The target is a DUF2255 family protein from Lactobacillaceae.

Target sequence: MWTQEELDAIDQEDSLFISIPNAEGKMHKPTYIWGVSSNGSFYARGASGVTSKWYQAALVAKKAHIVIGSVEKDVILEFPTDIKTKINVDKAFRQKYNSYLDLMTSEAVSAATVKMIPIN

Starting nanobody (VHH), numbered sequentially along the chain: EVQLLESGGGLVQPGGSLRLSCAASGFIFDGGVMSWVRQAPGKGPEWVSGIPSEDSPGYYADSVKGRFTISRDNSKNTLYLQMNSLRAEDTAVYYCARENGLKTSDPYAYRGQGTLVTVSS

The predicted pose of the binder on its target:
């Protein structure tokens, strides 16, 4: 579970970087994506949507290493597709960011929503 | 340290073309939203174009739509701006920028020294 202190610190940073392990455990080149907290959980989207290399790698590995500000964690990945989560995450993006909001809340980009669950 | 190094500016006649490049280092380029911002003499900065990722479309100010094309090559940590059909009003110093999207931050805190484009007959 994310602590409130971690979520508060995360909300002060514009981007997280995400690294996905391959089958041999070697990490992919880190990718900067945007992330938001919503209802005690942490979600991310990348502007390239579901066809991006990082997202496709994430679907296979279902785990990642993330860094955002001073927070560094290994995480398990979930891929919510329900409309309630989409609406809540869209709202969180509009509250945190002031640019590219139509893109980041579009149907195409929101399809690549990733929920991050900390390990340990 | 973050470094952004613009190049490709110069003197060109109206109707001409230039291609600007921006070499980036000191940060993870792939995930960052990159943009071009220009500043004409005696004016404030003006956002020209932005590209959220290598696979996304470019976004453009109305004043440059159809004439300018933004692109990026993440394997080379490089941002480009192809400028066609240049006009006198395009005369400015062009800056490469890494955008900060937060409501409370300067969106262009990370930018280079700029490259001068002069469009004159």
């Amino acid at each position: 579970m994310w602590t409130q202190e971690e979520l508060d610190a995360i909300d002060q940073e514009d981007s997280l970087f995400i690294s996905i392990p391959n089958a041999e455990g070697k990490m992919h080149k880190p990718t900067y994506i945007w992330g938001v907290s919503s209802n005690g959980s942490f979600y991310a989207r990348g502007a390239s949507g579901v066809t991006s290399k990082w997202y496709q790698a994430a679907l296979v590995a279902k785990k990642a290493h993330i860094v955002i500000g001073s927070v560094e964690k290994d995480v398990i990945l979930e891929f919510p597709t329900d409309i309630k989560t989409k609406i809540n995450v869209d709202k969180a993006f509009r509250q945190k960011y002031n640019s590219y909001l139509d893109l980041m809340t579009s149907e195409a980009v929101s399809a690549a929503t990733v929920k991050m669950i900390p390990i340990n | 340290e973050v470094q952004l190094l613009e190049s490709g500016g110069g003197l060109v006649q109206p109707g001409g073309s230039l291609r600007l490049s921006c070499a980036a280092s000191g940060f993870i380029f792939d995930g960052g939203v990159m943009s071009w911002v220009r500043q004409a003499p005696g004016k404030g900065p003006e956002w020209v174009s932005g590209i959220p990722s290598e696979d996304s479309p470019g976004y453009y100010a109305d004043s440059v739509k159809g004439r300018f094309t933004i692109s990026r090559d993440n394997s080379k940590n490089t941002l480009y701006l192809q400028m066609n059909s240049l006009r006198a009003e395009d005369t400015a110093v062009y800056y490469c920028a890494r955008e900060n999207g937060l409501k409370t931050s300067d969106p262009y805190a990370y930018r280079g020294q700029g490259t001068l484009v002069t469009v004159s007959s």

All structures and outcomes here are computed predictions of the interface and its quality, with no measurements behind them.

The first variant is G31L+G101A. In the starting binder, Gly31 of CDR1 grazes target Tyr32, and Gly101 of CDR3 shares a backbone hydrogen bond with target Asn98. Predicted affinity falls. No reliable binding arrangement emerges, so the contacts cannot show whether one mutation or the combination is responsible. The starting design is kept.

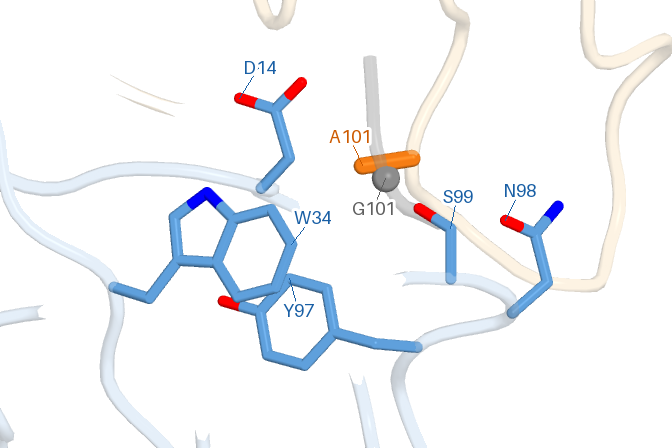
G101A near target Trp34, Tyr97 and Asn98, with the old side chain in gray, the new one in orange and target residues in blue. Here and below, any dashes link polar atoms that lie close in one sampled model; the text goes by what most predictions agree on, which may be fewer bonds.

D30L+G101D changes binder Gly101 again and replaces Asp30, which forms a salt bridge with target Lys29. The predicted effect is negative, and the complex cannot be modelled with confidence. A carboxylate at position 101 may be costly to desolvate so near the target backbone, but its effect cannot be separated from that of Leu30.

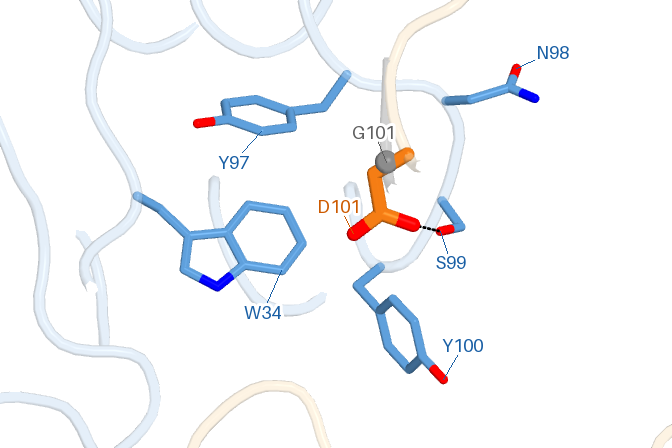
G101D beside target Trp34, Asn98 and Ser99.

E54S+G101A pairs alanine at the Asn98 contact with replacement of binder Glu54, a CDR2 residue with no stable partner. Predicted affinity is essentially unchanged, and the starting design stays. Ala101 keeps the backbone bond and meets target Trp34, while Ser54 remains free. Losses elsewhere, including hydrogen bonds to target Ser48 and Tyr100, may offset the added packing.

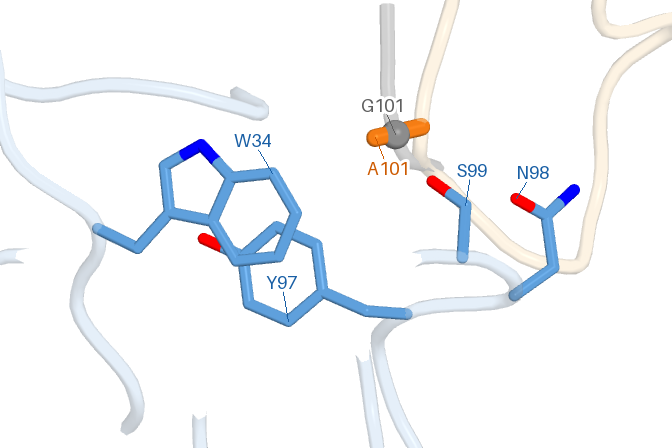
G101A with target Trp34, Tyr97, Asn98 and Ser99.

F29V+G31L alters CDR1, where Phe29 makes no lasting contact and Gly31 only brushes target Tyr32. Predicted affinity rises, making this the best design so far. Val29 rests against target Lys29 and Pro30, whereas Leu31 finds no steady partner. Binder Asp30 trades its salt bridge for a hydrogen bond to the backbone of target Tyr32, and binder Asp55 bonds to that of target Lys53. The gain may come from this resettling of the loops as much as from either side chain.

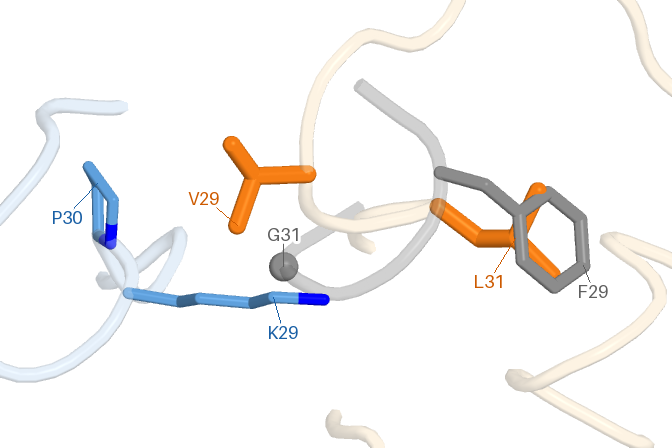
F29V+G31L near target Lys29 and Pro30, with the previous binder overlaid on the new pose.

On this new background, N100P+L102Q changes CDR3. Binder Asn100 lies against target Asp14, and Leu102 against target Glu13, Asp14 and Lys96. The pair is expected to reduce affinity and is set aside. Pro100 still meets Asp14. Gln102 bonds to the backbone of target Gln12 but retains packing only with Lys96. A polar amide may be a poor substitute for leucine's nonpolar surface, and proline may also constrain the loop.

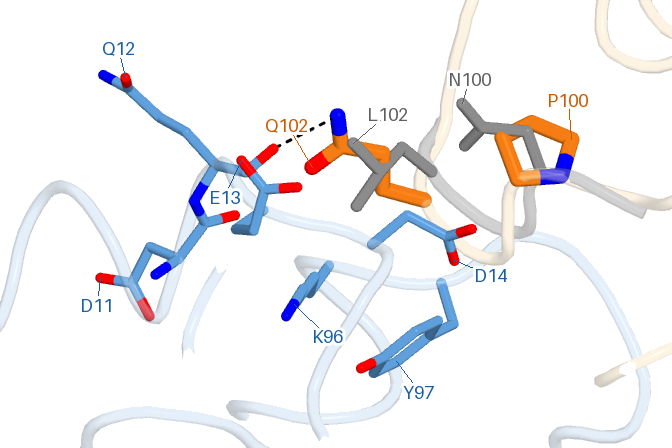
N100P+L102Q among target Gln12, Glu13, Asp14 and Lys96.

E54S+G101A returns, now alongside Val29 and Leu31. Binder Glu54 still lacks a partner, and Gly101 still bonds to target Asn98. The predicted effect is positive, and both mutations are carried forward. Ala101 nestles against target Trp34 and Tyr97, and its backbone pairs with target Ser99 as well as Asn98. Ser54 skims target Thr31. Binder Leu31 now reaches target Phe17 and Pro52 bonds to Trp34, though Asp30 loses its hold on target Tyr32. The alanine methyl plausibly fills a small aromatic recess. Since the same pair is neutral in the starting design, its value appears to depend on CDR1.

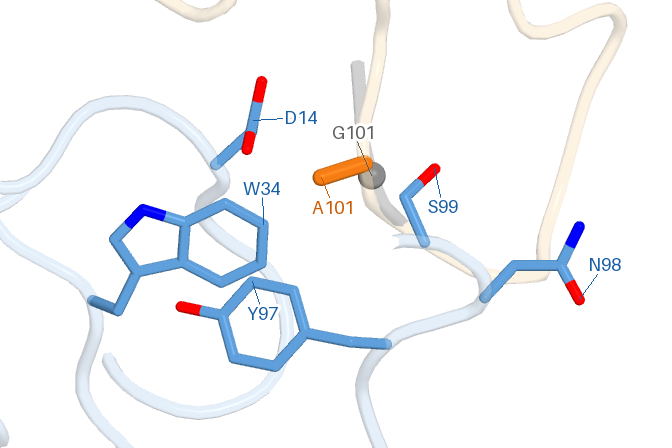
G101A amid target Trp34, Tyr97, Asn98 and Ser99.

S35Y+L102T replaces binder Ser35, which has no regular target contact, and Leu102, which spans target Glu13, Asp14, Lys96 and Tyr97. Predicted affinity falls sharply. Tyr35 gains no partner, Thr102 does not reach Glu13, and hydrogen bonds to target Ser15, Ser48 and Ser99 are lost elsewhere. Threonine may be too short for this patch, or the large tyrosine may disturb the binder's own loops.

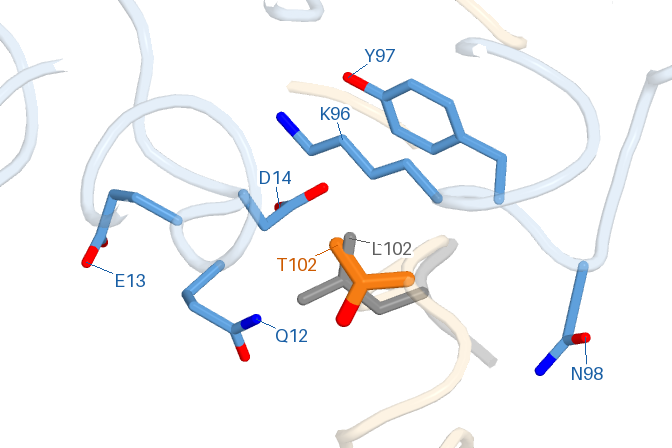
L102T next to target Glu13, Asp14, Lys96 and Tyr97.

D30Q+D55A removes two binder carboxylates. Asp30 lightly contacts target Tyr32, while Asp55 hydrogen-bonds to target Ser48 and the backbone of Lys53. The predicted effect is strongly negative, with no dependable model of the complex. Alanine cannot form side-chain hydrogen bonds, which makes position 55 the likelier cause, although the variant does not isolate it.

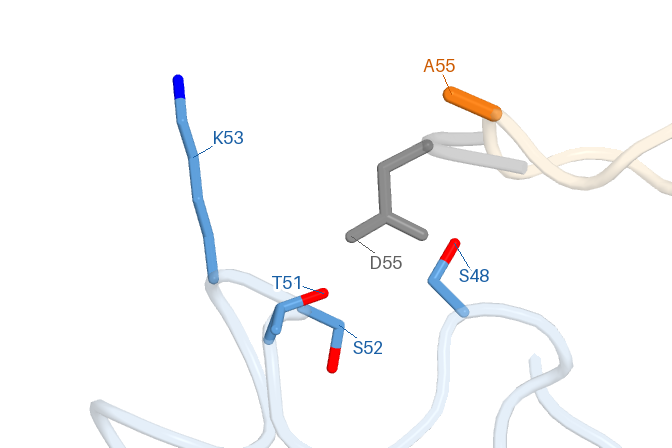
D55A near target Ser48 and Lys53.

P52W+N100Y introduces two aromatic rings. Binder Pro52 leans on target Tyr100 and bonds through its backbone to Trp34, while binder Asn100 grazes target Asp14 and Ser99. These mutations are expected to reduce affinity greatly. Trp52 spreads across target Tyr32, Trp34, Ala47, Tyr100 and Met104, and the new tyrosine meets Asp14. However, binder residues 52, 56 and 101 lose backbone bonds to target Trp34, Ser48 and Ser99, respectively, suggesting that the bulk displaces the loops.

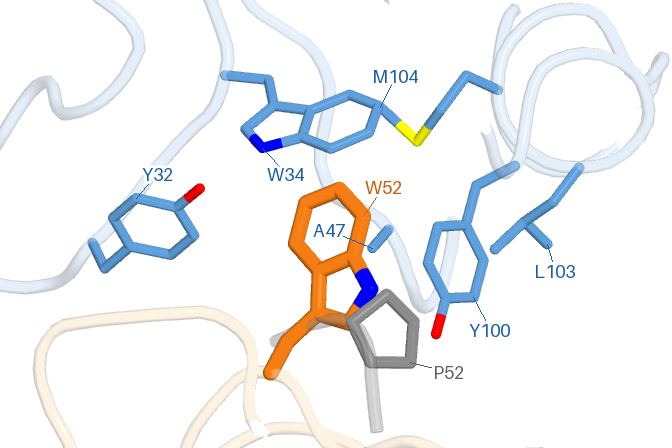
P52W among target Tyr32, Trp34, Tyr100 and Met104.

D30Y+P52L puts leucine at the same proline site and tyrosine in place of Asp30, at the edge of target Tyr32. Predicted affinity falls steeply. Tyr30 makes only glancing contacts. Leu52 touches target Trp34 and Tyr100, but the backbone bond to Trp34 disappears, as does that between binder Ser56 and target Ser48. New hydrogen bonds to target Tyr100 evidently do not compensate. Both replacements of Pro52 suggest that its compact ring helps position CDR2.

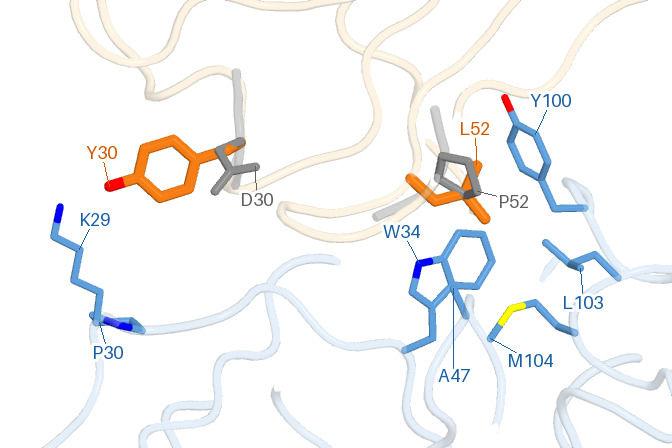
D30Y+P52L with target Lys29, Pro30, Trp34 and Tyr100.

S53P+D55E changes binder Ser53, which brushes target Ala47 and Ser48, and Asp55, the partner of target Ser48 and Lys53. The predicted effect is large and negative, and the binder's placement becomes uncertain. Glutamate preserves the charge but may be too long for aspartate's bonding geometry. Alternatively, a proline directly after Pro52 may distort the loop.

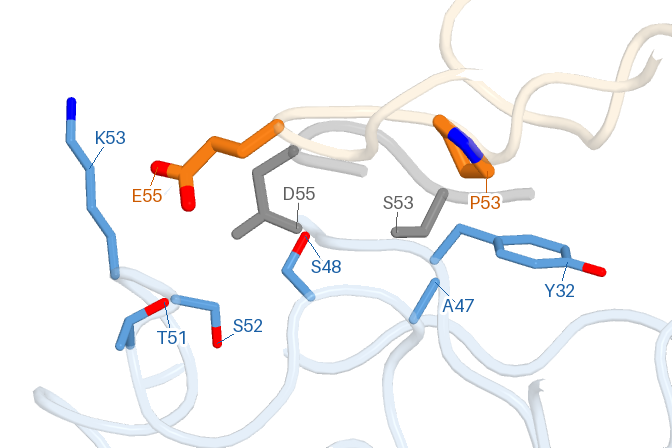
S53P+D55E beside target Ala47, Ser48 and Lys53.

In L31M+G32V, the binder residues replaced are Leu31, against target Phe17, and Gly32, in faint contact with target Tyr32. The variant is expected to reduce affinity substantially. Met31 and Val32 keep much the same contacts, and binder Ser54 gains some, but hydrogen bonds to target Ser15, Ser48 and Ser99 are lost. The local contacts do not explain this; perhaps branched valine cannot adopt the backbone shape that glycine allows.

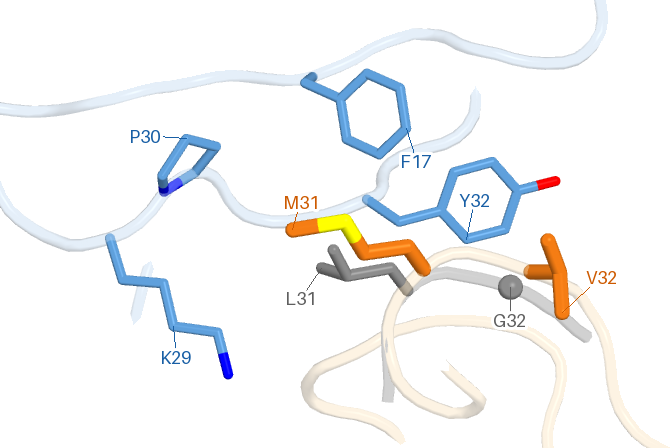
L31M+G32V near target Phe17 and Tyr32.

L31Q+S54H again replaces the leucine on target Phe17, together with binder Ser54, which just reaches target Thr31. The pair is expected to enhance affinity and joins the best design so far. Gln31 preserves the Phe17 contact and adds a hydrogen bond to the backbone of target Pro30, while His54 settles against Thr31. Glutamine seems to offer both a stem for packing and a polar tip, and histidine more surface than serine. Either or both may supply the gain.

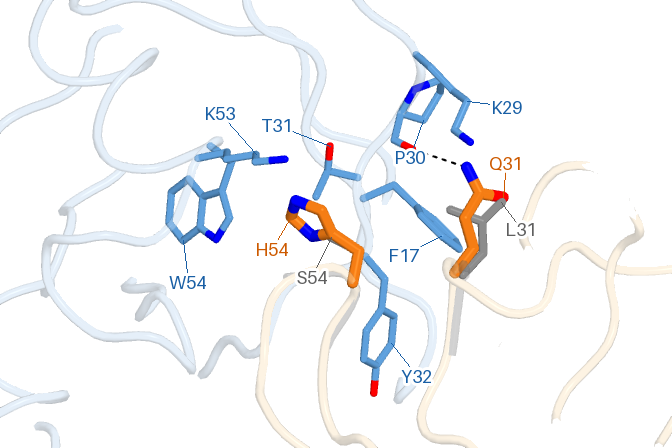
L31Q+S54H with target Phe17, Pro30 and Thr31.

V33I+A101M enlarges two binder residues. Val33 contacts target Tyr32 and Trp34; Ala101 contacts target Trp34 and Tyr97 and pairs with the backbone of Asn98 and Ser99. Predicted affinity falls by a wide margin. Ile33 keeps the same partners. Met101 extends to target Ser99 and Tyr100 but loses the Ser99 backbone bond, and binder Leu102 and Lys103 give up interactions with target Tyr97. Crowding around Trp34, from either mutation, may shift CDR3.

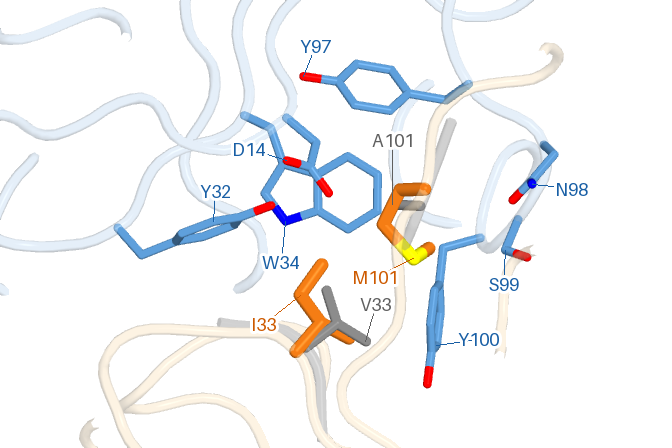
V33I+A101M among target Tyr32, Trp34, Tyr97 and Ser99.

H54T+N100Y replaces binder His54, which rests on target Thr31, and Asn100, which skirts target Asp14 and Ser99. The predicted effect is negative. Thr54 retains the Thr31 contact and bonds to the backbone of target Tyr32, and the tyrosine lies against Asp14. Yet hydrogen bonds to target Ser48, Tyr97 and Ser99 are lost. Both variants containing N100Y lose the Ser99 bond, hinting that a large ring here unsettles CDR3.

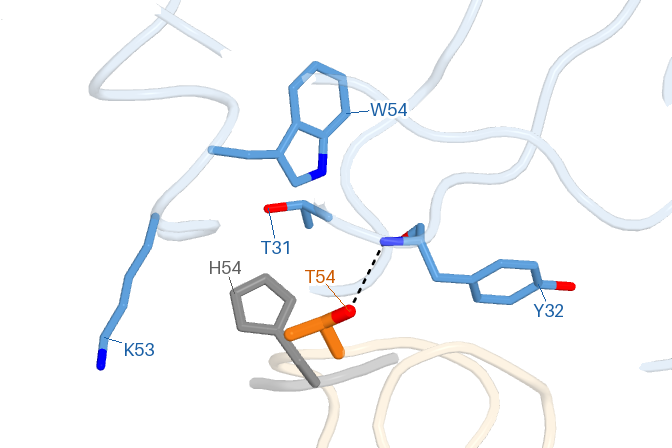
H54T beside target Thr31, Tyr32 and Lys53.

The best design overall is F29V+G31Q+E54H+G101A relative to the start, and its predicted affinity is far higher.

Final sequence: EVQLLESGGGLVQPGGSLRLSCAASGFIVDQGVMSWVRQAPGKGPEWVSGIPSHDSPGYYADSVKGRFTISRDNSKNTLYLQMNSLRAEDTAVYYCARENALKTSDPYAYRGQGTLVTVSS

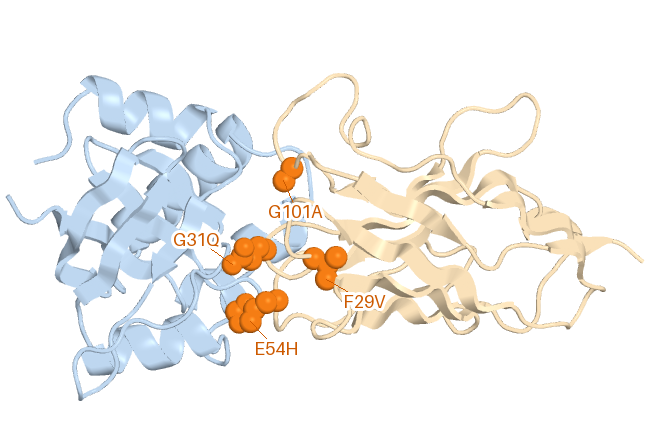
The whole final complex, with the target in pale blue, the binder in pale orange and side chains that differ from the start as orange spheres.

The predictions favor a binder that fits compact side chains against the target's aromatic residues while preserving hydrogen bonds to its loops. In CDR3, this means a small Ala101 against target Trp34 and Tyr97, with its backbone paired to Asn98 and Ser99. Nonpolar Leu102 covers target Asp14, Lys96 and Tyr97, and Lys103 bonds to the target backbone at Arg94 and Tyr97. Binder Arg98 and Glu99 provide polar partners for target Ser15 and Ser99.

In CDR2, they favor rigid Pro52 on target Trp34 and Tyr100, the His54 ring on target Thr31, a short Asp55 bonded to target Ser48 and Lys53, and aromatic Tyr59 on target Tyr100 and Leu103. In CDR1, Asp30 complements the charge of target Lys29, Gln31 combines packing and hydrogen bonding at target Phe17 and Pro30, and Val33 fits against target Tyr32 and Trp34.

The predictions disfavor variants with added bulk at binder positions 32, 33, 35 or 52, proline or tyrosine at 100, residues larger than alanine at 101, polar residues at 102, or replacement of Asp55. Because the mutations come in pairs, these individual preferences remain inferences. More broadly, extra packing tends not to raise predicted affinity when it costs backbone hydrogen bonds.